# Tuning a nanobody against FlgN

The target is FlgN, a bacterial chaperone involved in flagellar assembly. The site is a largely helical surface where a row of arginines runs beside tryptophans and other nonpolar residues.

Target sequence: MNKQDSSLWRDLISNLREQRRHVHALISLSREQTHVLAEADVERLAEITRQQAEHLDEIDVLEHQRKEIIRRVGESMGLRAQPPTLSDCAQIAPEQVSRTLKWLQRELVQEVRQLQMLNERNRTLVNHAAETVNMWLALVVNAAYNQMGYHPQAAAETAVILNAEV

Starting nanobody: QVQLAETGGGLVQPGGARTLSCAASESISSLDSMGWYRQAPGKPRELVAEIFNNGDTLYGDSLKGRFTISRDNAANTVNLQMNNLAPEDTALYYCNAFILTDDRLGEYWGQGTQVTVSS

Modelled complex:
């Protein structure tokens, strides 16, 4: 393995490890988000959301870099797959690198699945809260309509305008 | 090839504390990182803590604040201080290390040390 190939393998491993650092930070933030949603601490929720966005932006940068590294590995090592995958790279890598790439891939997949489960739970909590607010607004709008006459189109438009995403 | 040896496991009372140590067969300053993972029966292995060559640390999501990873260059060990232990912390604790140089790339694992927190 020449020096340029060694550098590509090092860059790929380093990229995956950095992605894991951000995913772990996101898992921690998503667990805190669950508690903060239960306590309705709006200020802390806004800060968590901002930090989540920052980590996601970094993962996006790292993912673009990972794809470029994998493309360069494919060119350097003569892979025929277009585009090459991380698994394609692992199959042709030196034994120690291959084991490390496969291990990192498995760990990252597991950790992303954990994050997805946490985010789905938090989304459910947010959607339930939004549905409760929308129901309350519908009751208020319907009460106003009973005093002024019935106008169902205005009620629907009012509910849409006041529906907020988190 | 890096060899890692864990020590400090054993039986602990709930609420207790324990320090795990991982000795490396070469200078820990030449490693990109060292860390601790754990695996409870029937559960997947999970990250506990990792310390990088630049001093940065990374902790498992539910462990921050109770566990602390540190480097002891004089003893050539990486240590995991575990406080306020609970039965959920019962697991086989593994030390790992990464080497990321142009000539050597990969991860290395110890055999593990058992920590058991009895109720």
């Amino acid at each position: 393995m020449n020096k340029q190939d060694s550098s590509l393998w090092r860059d790929l491993i380093s990229n995956l490890r950095e992605q894991r650092r951000h995913v772990h930070a996101l898992i921690s933030l998503s667990r805190e988000q669950t508690h903060v949603l239960a306590e309705a601490d709006v200020e802390r929720l806004a800060e968590i959301t901002r930090q989540q966005a920052e980590h996601l932006d970094e993962i996006d940068v790292l993912e673009h870099q990972r794809k470029e590294i994998i493309r360069r590995v494919g060119e350097s090592m003569g892979l025929r797959a277009q585009p090459p995958t991380l698994s394609d790279c692992a199959q042709i890598a030196p034994e120690q690198v291959s084991r490390t790439l496969k291990w990192l891939q498995r760990e990252l997949v597991q950790e992303v699945r954990q994050l997805q489960m946490l985010n789905e739970r938090n989304r459910t909590l947010v959607n339930h809260a939004a549905e409760t607010v929308n129901m309350w607004l519908a009751l208020v709008v319907n009460a106003a309509y009973n005093q002024m006459g019935y106008h169902p189109q205005a009620a629907a438009e009012t509910a849409v305008i006041l529906n907020a995403e988190v | 090839q890096v060899q890692l040896a864990e020590t400090g496991g054993g039986l602990v009372q709930p609420g207790g504390a324990r320090t795990l140590s991982c000795a490396a067969s070469e200078s820990i300053s030449s490693l990109d990182s060292m860390g601790w993972y754990r695996q409870a029966p029937g559960k997947p292995r999970e990250l506990v803590a990792e310390i990088f060559n630049n001093g940065d640390t990374l902790y498992g999501d539910s462990l921050k604040g109770r566990f602390t990873i540190s480097r002891d260059n004089a003893a050539n060990t990486v240590n995991l201080q575990m406080n306020n232990l609970a039965p959920e912390d019962t697991a086989l604790y593994y030390c790992n290390a990464f080497i990321l140089t142009d000539d050597r790339l990969g991860e290395y694992w110890g055999q593990g040390t058992q920590v058991t927190v009895s109720s």

Residues are numbered sequentially along each chain, not by an antibody scheme. All structures here are computer models, and every effect on binding is predicted from them rather than measured.

## 1. D56N and D103Q

The nanobody's D56, in CDR2, forms a salt bridge with target R21, while its D103, in CDR3, only grazes target S6. Replacing both with amides lowers predicted affinity. Neither new residue holds a steady contact. The lost salt bridge is the likelier cause, though neither substitution is tested alone.

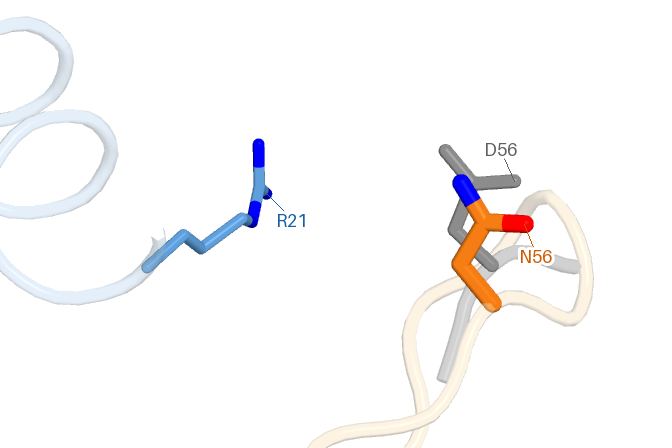
D56N near target R21, with the old side chain gray, the new one orange and target residues blue. These views use one predicted model apiece and draw its polar contacts as dashes; a bond that most other predictions lack is treated as absent in the text.

## 2. F98L

F98, in CDR3, lies against target R17 and W103. With leucine there, the design underperforms in silico. L98 touches target I13 and R17 but not W103, and the neighboring binder L100 shifts from R17 to R10. In this setting, the smaller side chain may fill the space less well.

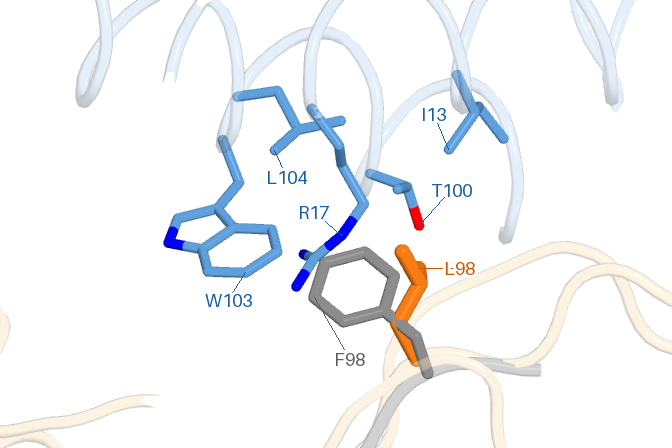
F98L with target I13, R17 and W103.

## 3. L58Y

L58, in CDR2, rests on target R21 and H24. Tyrosine is disfavored by the calculation. It still touches H24 and hydrogen-bonds to its backbone, but leaves R21, suggesting that the new bond does not repay the lost packing.

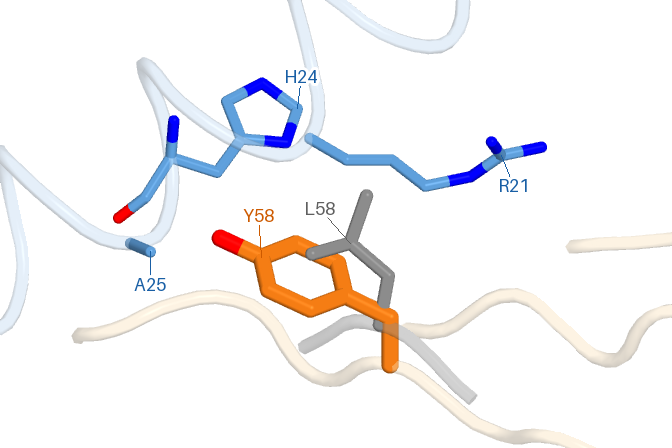
L58Y beside target R21 and H24.

## 4. D56R and L100I

Binder D56 pairs with target R21, and binder L100 covers target I13 and R17. With arginine and isoleucine in their places, predicted affinity falls sharply. No reliable pose emerges. Repulsion between R56 and R21 is plausible, but isoleucine's different branching could also contribute.

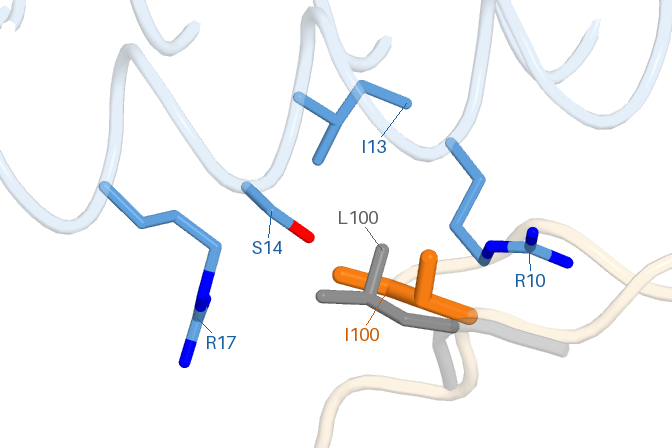
L100I among target R10, I13, S14 and R17.

## 5. E50D

E50, in CDR2, forms a salt bridge with target R17. Shortening it to aspartate is predicted to destabilize the complex severely, and the model cannot place the nanobody confidently. Since the charge is unchanged, glutamate's reach probably matters.

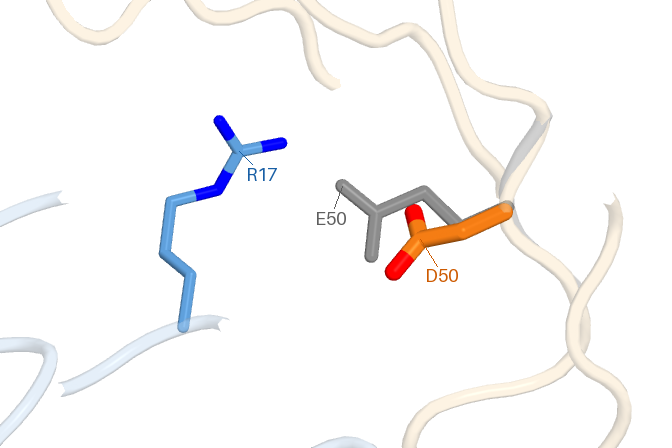
E50D near target R17, with the variant overlaid on the earlier pose.

## 6. L105M

L105, in CDR3, nestles against target W9, R10 and V97. With methionine, predicted affinity rises. M105 keeps those partners and adds target S6 and I13, while binder E107 gains contact with target W103. A longer, flexible side chain seems to fit this pocket more fully. This becomes the best design so far.

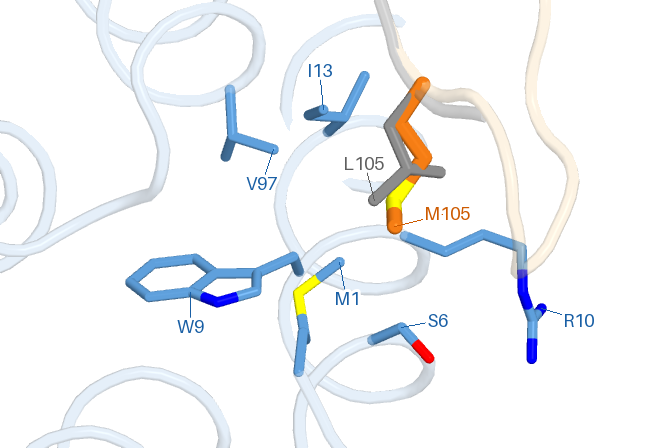
L105M among target S6, W9, R10, I13 and V97.

## 7. S33L and F52K

S33, in CDR1, hydrogen-bonds to target R17, and F52, in CDR2, lies on target R21. The leucine and lysine pair is strongly disfavored by the calculation. L33 touches R17 without the hydrogen bond. K52 pairs with target E18 but brings positive charge close to R21, and binder D32 and D56 lose their salt bridges. Repulsion may contribute, though the substitutions cannot be separated.

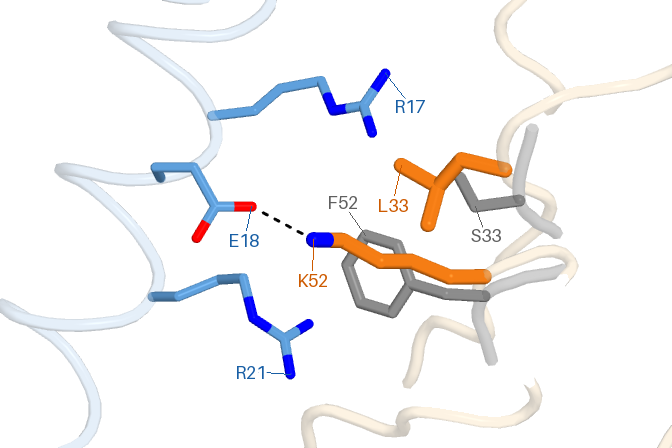
S33L and F52K with target R17, E18 and R21.

## 8. F52E and F98L

Binder F52 contacts target R21, and binder F98 now touches target I13, R17, T100 and W103. The design with glutamate and leucine outperforms the best design so far in silico, and both are carried forward.

E52 forms a salt bridge with R21, while L98 touches only R17. The nanobody's framework adds contacts, Y37 with target E107 and R45 with target W103, although binder D32 and D56 lose their salt bridges. Because F98L alone was disfavored earlier, the new charge pairing is an appealing explanation, but F52E is never tested alone.

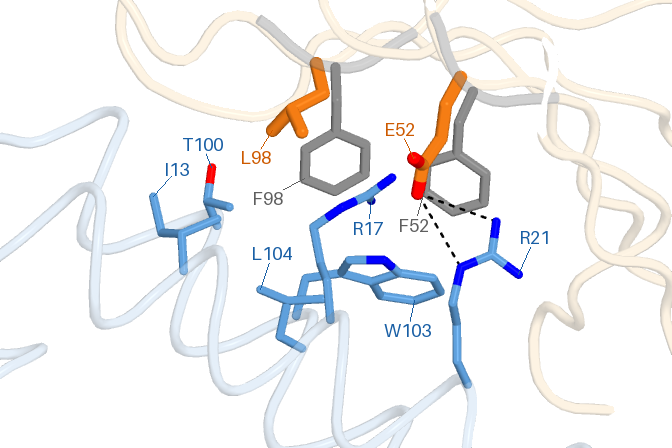
F52E and F98L with target I13, R17, R21, T100 and W103.

## 9. E107Y

The nanobody's E107, in CDR3, forms a salt bridge with target R17, a hydrogen bond with target W103 and backbone hydrogen bonds with target Q96 and T100. Tyrosine increases predicted affinity. Y107 keeps the backbone bonds, hydrogen-bonds to R17 and lays its ring on target T100, W103 and L104. Binder E50 also gains a salt bridge with target R21. Tyrosine probably suits a spot where a nonpolar patch borders an arginine. This is now the best design so far.

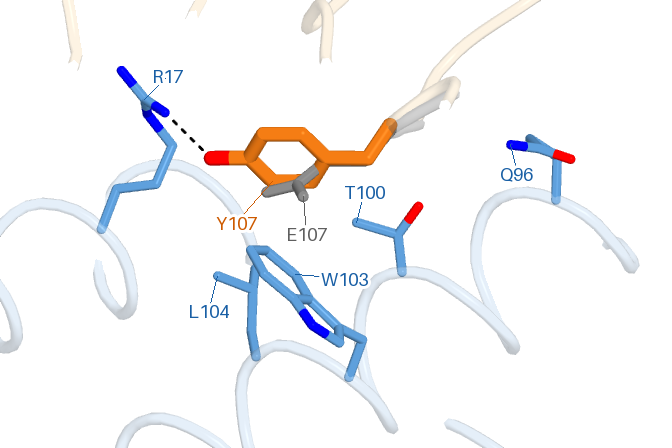
E107Y with target R17, Q96, T100, W103 and L104.

## 10. S33T and E50L

Binder S33 now only brushes target R17, whereas binder E50 bridges R17 and R21. Threonine and leucine together cause a steep fall in predicted affinity, with no dependable pose. Removing the acid from between the arginines is the likely cost, although S33T may share the blame.

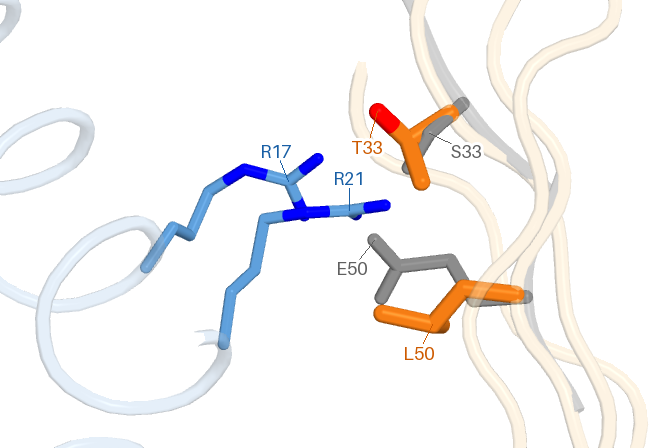
S33T and E50L near target R17 and R21, overlaid on the earlier pose.

## 11. G106D and Y107E

In CDR3, G106 skims target Q96 and T100, and Y107 links target R17 to the patch around target W103. Making both acidic is predicted to destabilize the complex greatly. D106 touches Q96, while binder E107 keeps only W103, losing even the backbone bonds. Glutamate made those bonds earlier, so replacing the flexible glycine may distort the loop, compounding the loss of the ring.

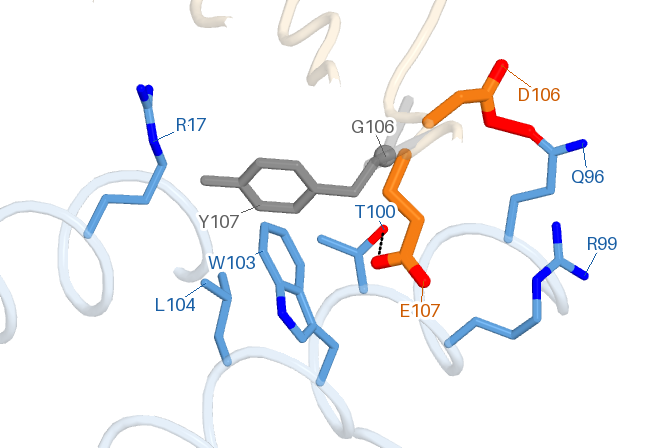
G106D and Y107E with target R17, Q96, T100, W103 and L104.

## 12. Y59F and D102G

Y59, in CDR2, scarcely meets target H24, while D102, in CDR3, touches target S6 and pairs with R10. With phenylalanine and glycine, predicted affinity is essentially unchanged, and neither is kept. F59 remains peripheral, and G102 only grazes target M1 and S6. The R10 salt bridge seems dispensable here, perhaps because it is exposed to water.

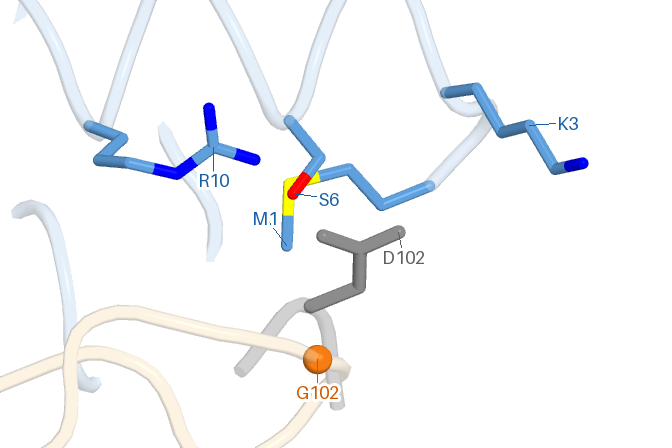
D102G near target M1, S6 and R10.

## 13. S33Q and G106S

Binder S33 makes only glancing contact with target R17, as binder G106 does with target Q96 and T100. With glutamine and serine, the design underperforms badly in silico and has no trustworthy pose. Such faint contacts do not explain the drop; one or both positions may lack room for more bulk.

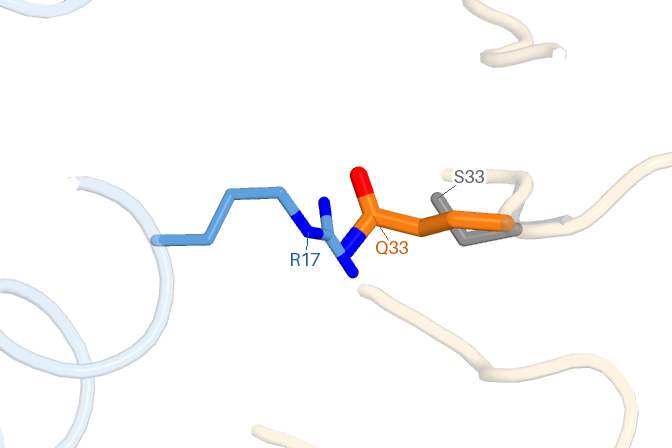
S33Q near target R17, overlaid on the earlier pose.

## 14. Y107F

Binder Y107 hydrogen-bonds to target R17 and covers target T100, W103 and L104. Removing its hydroxyl decreases predicted affinity. F107 preserves the packing and backbone bonds but loses the bond to R17, and binder R45 releases target Q110. The hydroxyl evidently adds something the ring alone cannot.

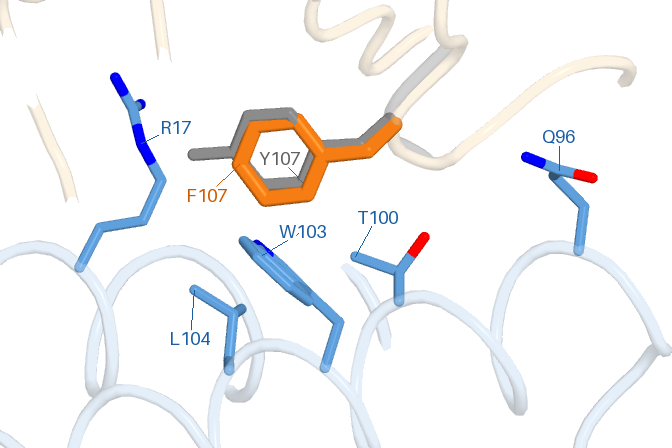
Y107F with target R17, T100, W103 and L104.

## 15. M105Y

Binder M105 sits among target S6, W9, R10, I13 and V97. Tyrosine is heavily disfavored by the calculation. It touches the same residues, but backbone hydrogen bonds vanish elsewhere, from binder R45, T57 and L100 to target Q110, R21 and R10 respectively. The rigid ring may be too bulky, nudging the nanobody out of position.

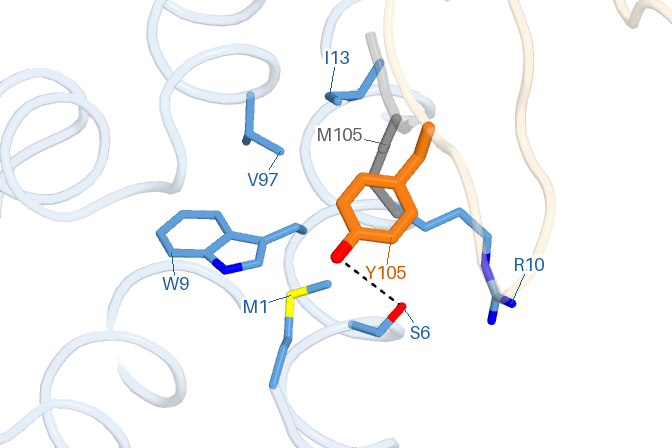
M105Y among target S6, W9, R10, I13 and V97.

## 16. Y107D

Binder Y107 spans target R17, T100, W103 and L104. With aspartate, predicted affinity falls. D107 retains the backbone bonds and hydrogen-bonds to T100, but loses R17 and the ring's packing. It is probably too short for the arginine and too polar for the patch.

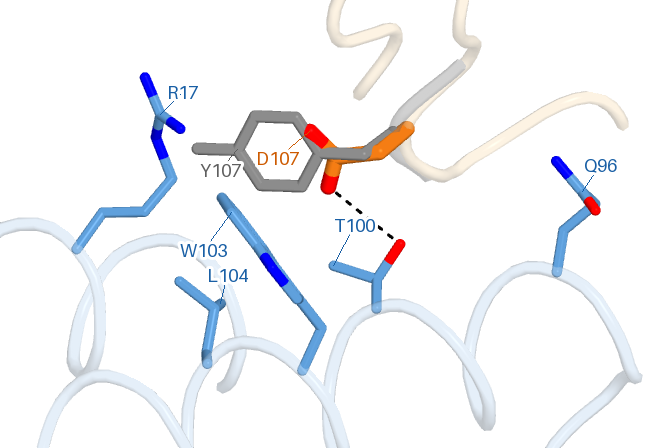
Y107D with target R17, T100, W103 and L104.

## 17. E50Y

Binder E50 pairs with target R17 and R21. Tyrosine brings a large decrease in predicted affinity, and the model settles on no convincing pose. Together with the aspartate result, this suggests that the position needs both glutamate's charge and its length.

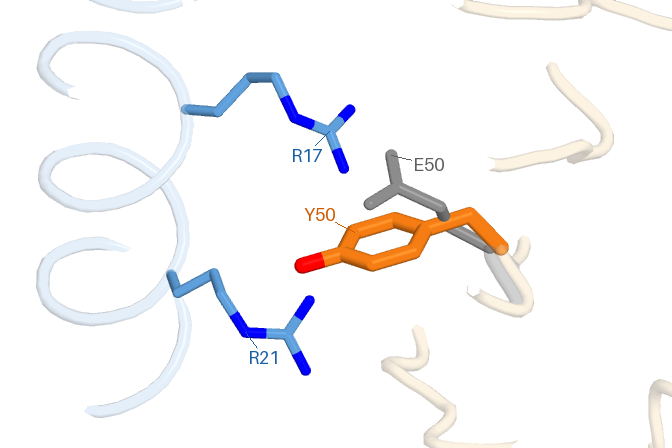
E50Y near target R17 and R21, overlaid on the earlier pose.

## The resulting design

The best overall is design 9, which carries F52E, F98L, L105M and E107Y. It far outperforms the starting nanobody in silico, and its interface is modelled with confidence.

Final sequence: QVQLAETGGGLVQPGGARTLSCAASESISSLDSMGWYRQAPGKPRELVAEIENNGDTLYGDSLKGRFTISRDNAANTVNLQMNNLAPEDTALYYCNALILTDDRMGYYWGQGTQVTVSS

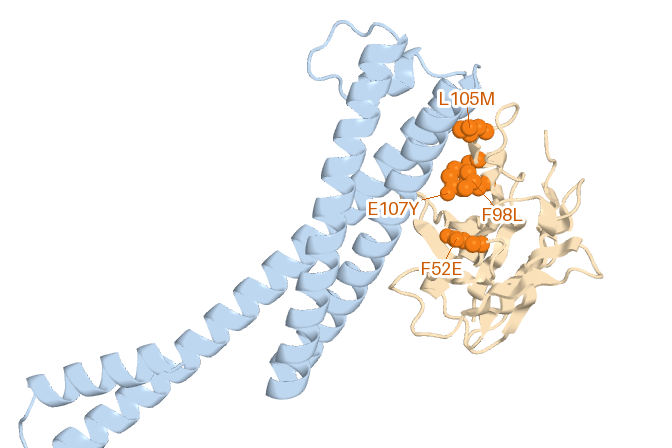
The final complex, with FlgN pale blue, the nanobody pale orange and the substituted side chains as orange spheres.

## What FlgN wants from a binder

The predictions favor acidic side chains facing target R17 and R21, supplied by binder E50 and E52. In CDR3, they favor flexible methionine at 105 for the pocket around target W9, I13 and V97, and tyrosine at 107, whose ring covers target W103 and L104 while its hydroxyl reaches R17. Leucine is preferred to tyrosine at binder position 58, and leucine at 98 is favored only in the design that also introduces E52. The framework completes the modelled interface, with Y37 and W109 on target W103, L47 on target H24 and D61 on target R31, though these positions are never varied.

The calculations argue against replacing binder E50, putting a bulky ring at 105, or removing the ring or hydroxyl at 107. Positive charge near target R21 and larger residues at binder positions 33 and 106 also look unfavorable, although that evidence comes only from paired substitutions.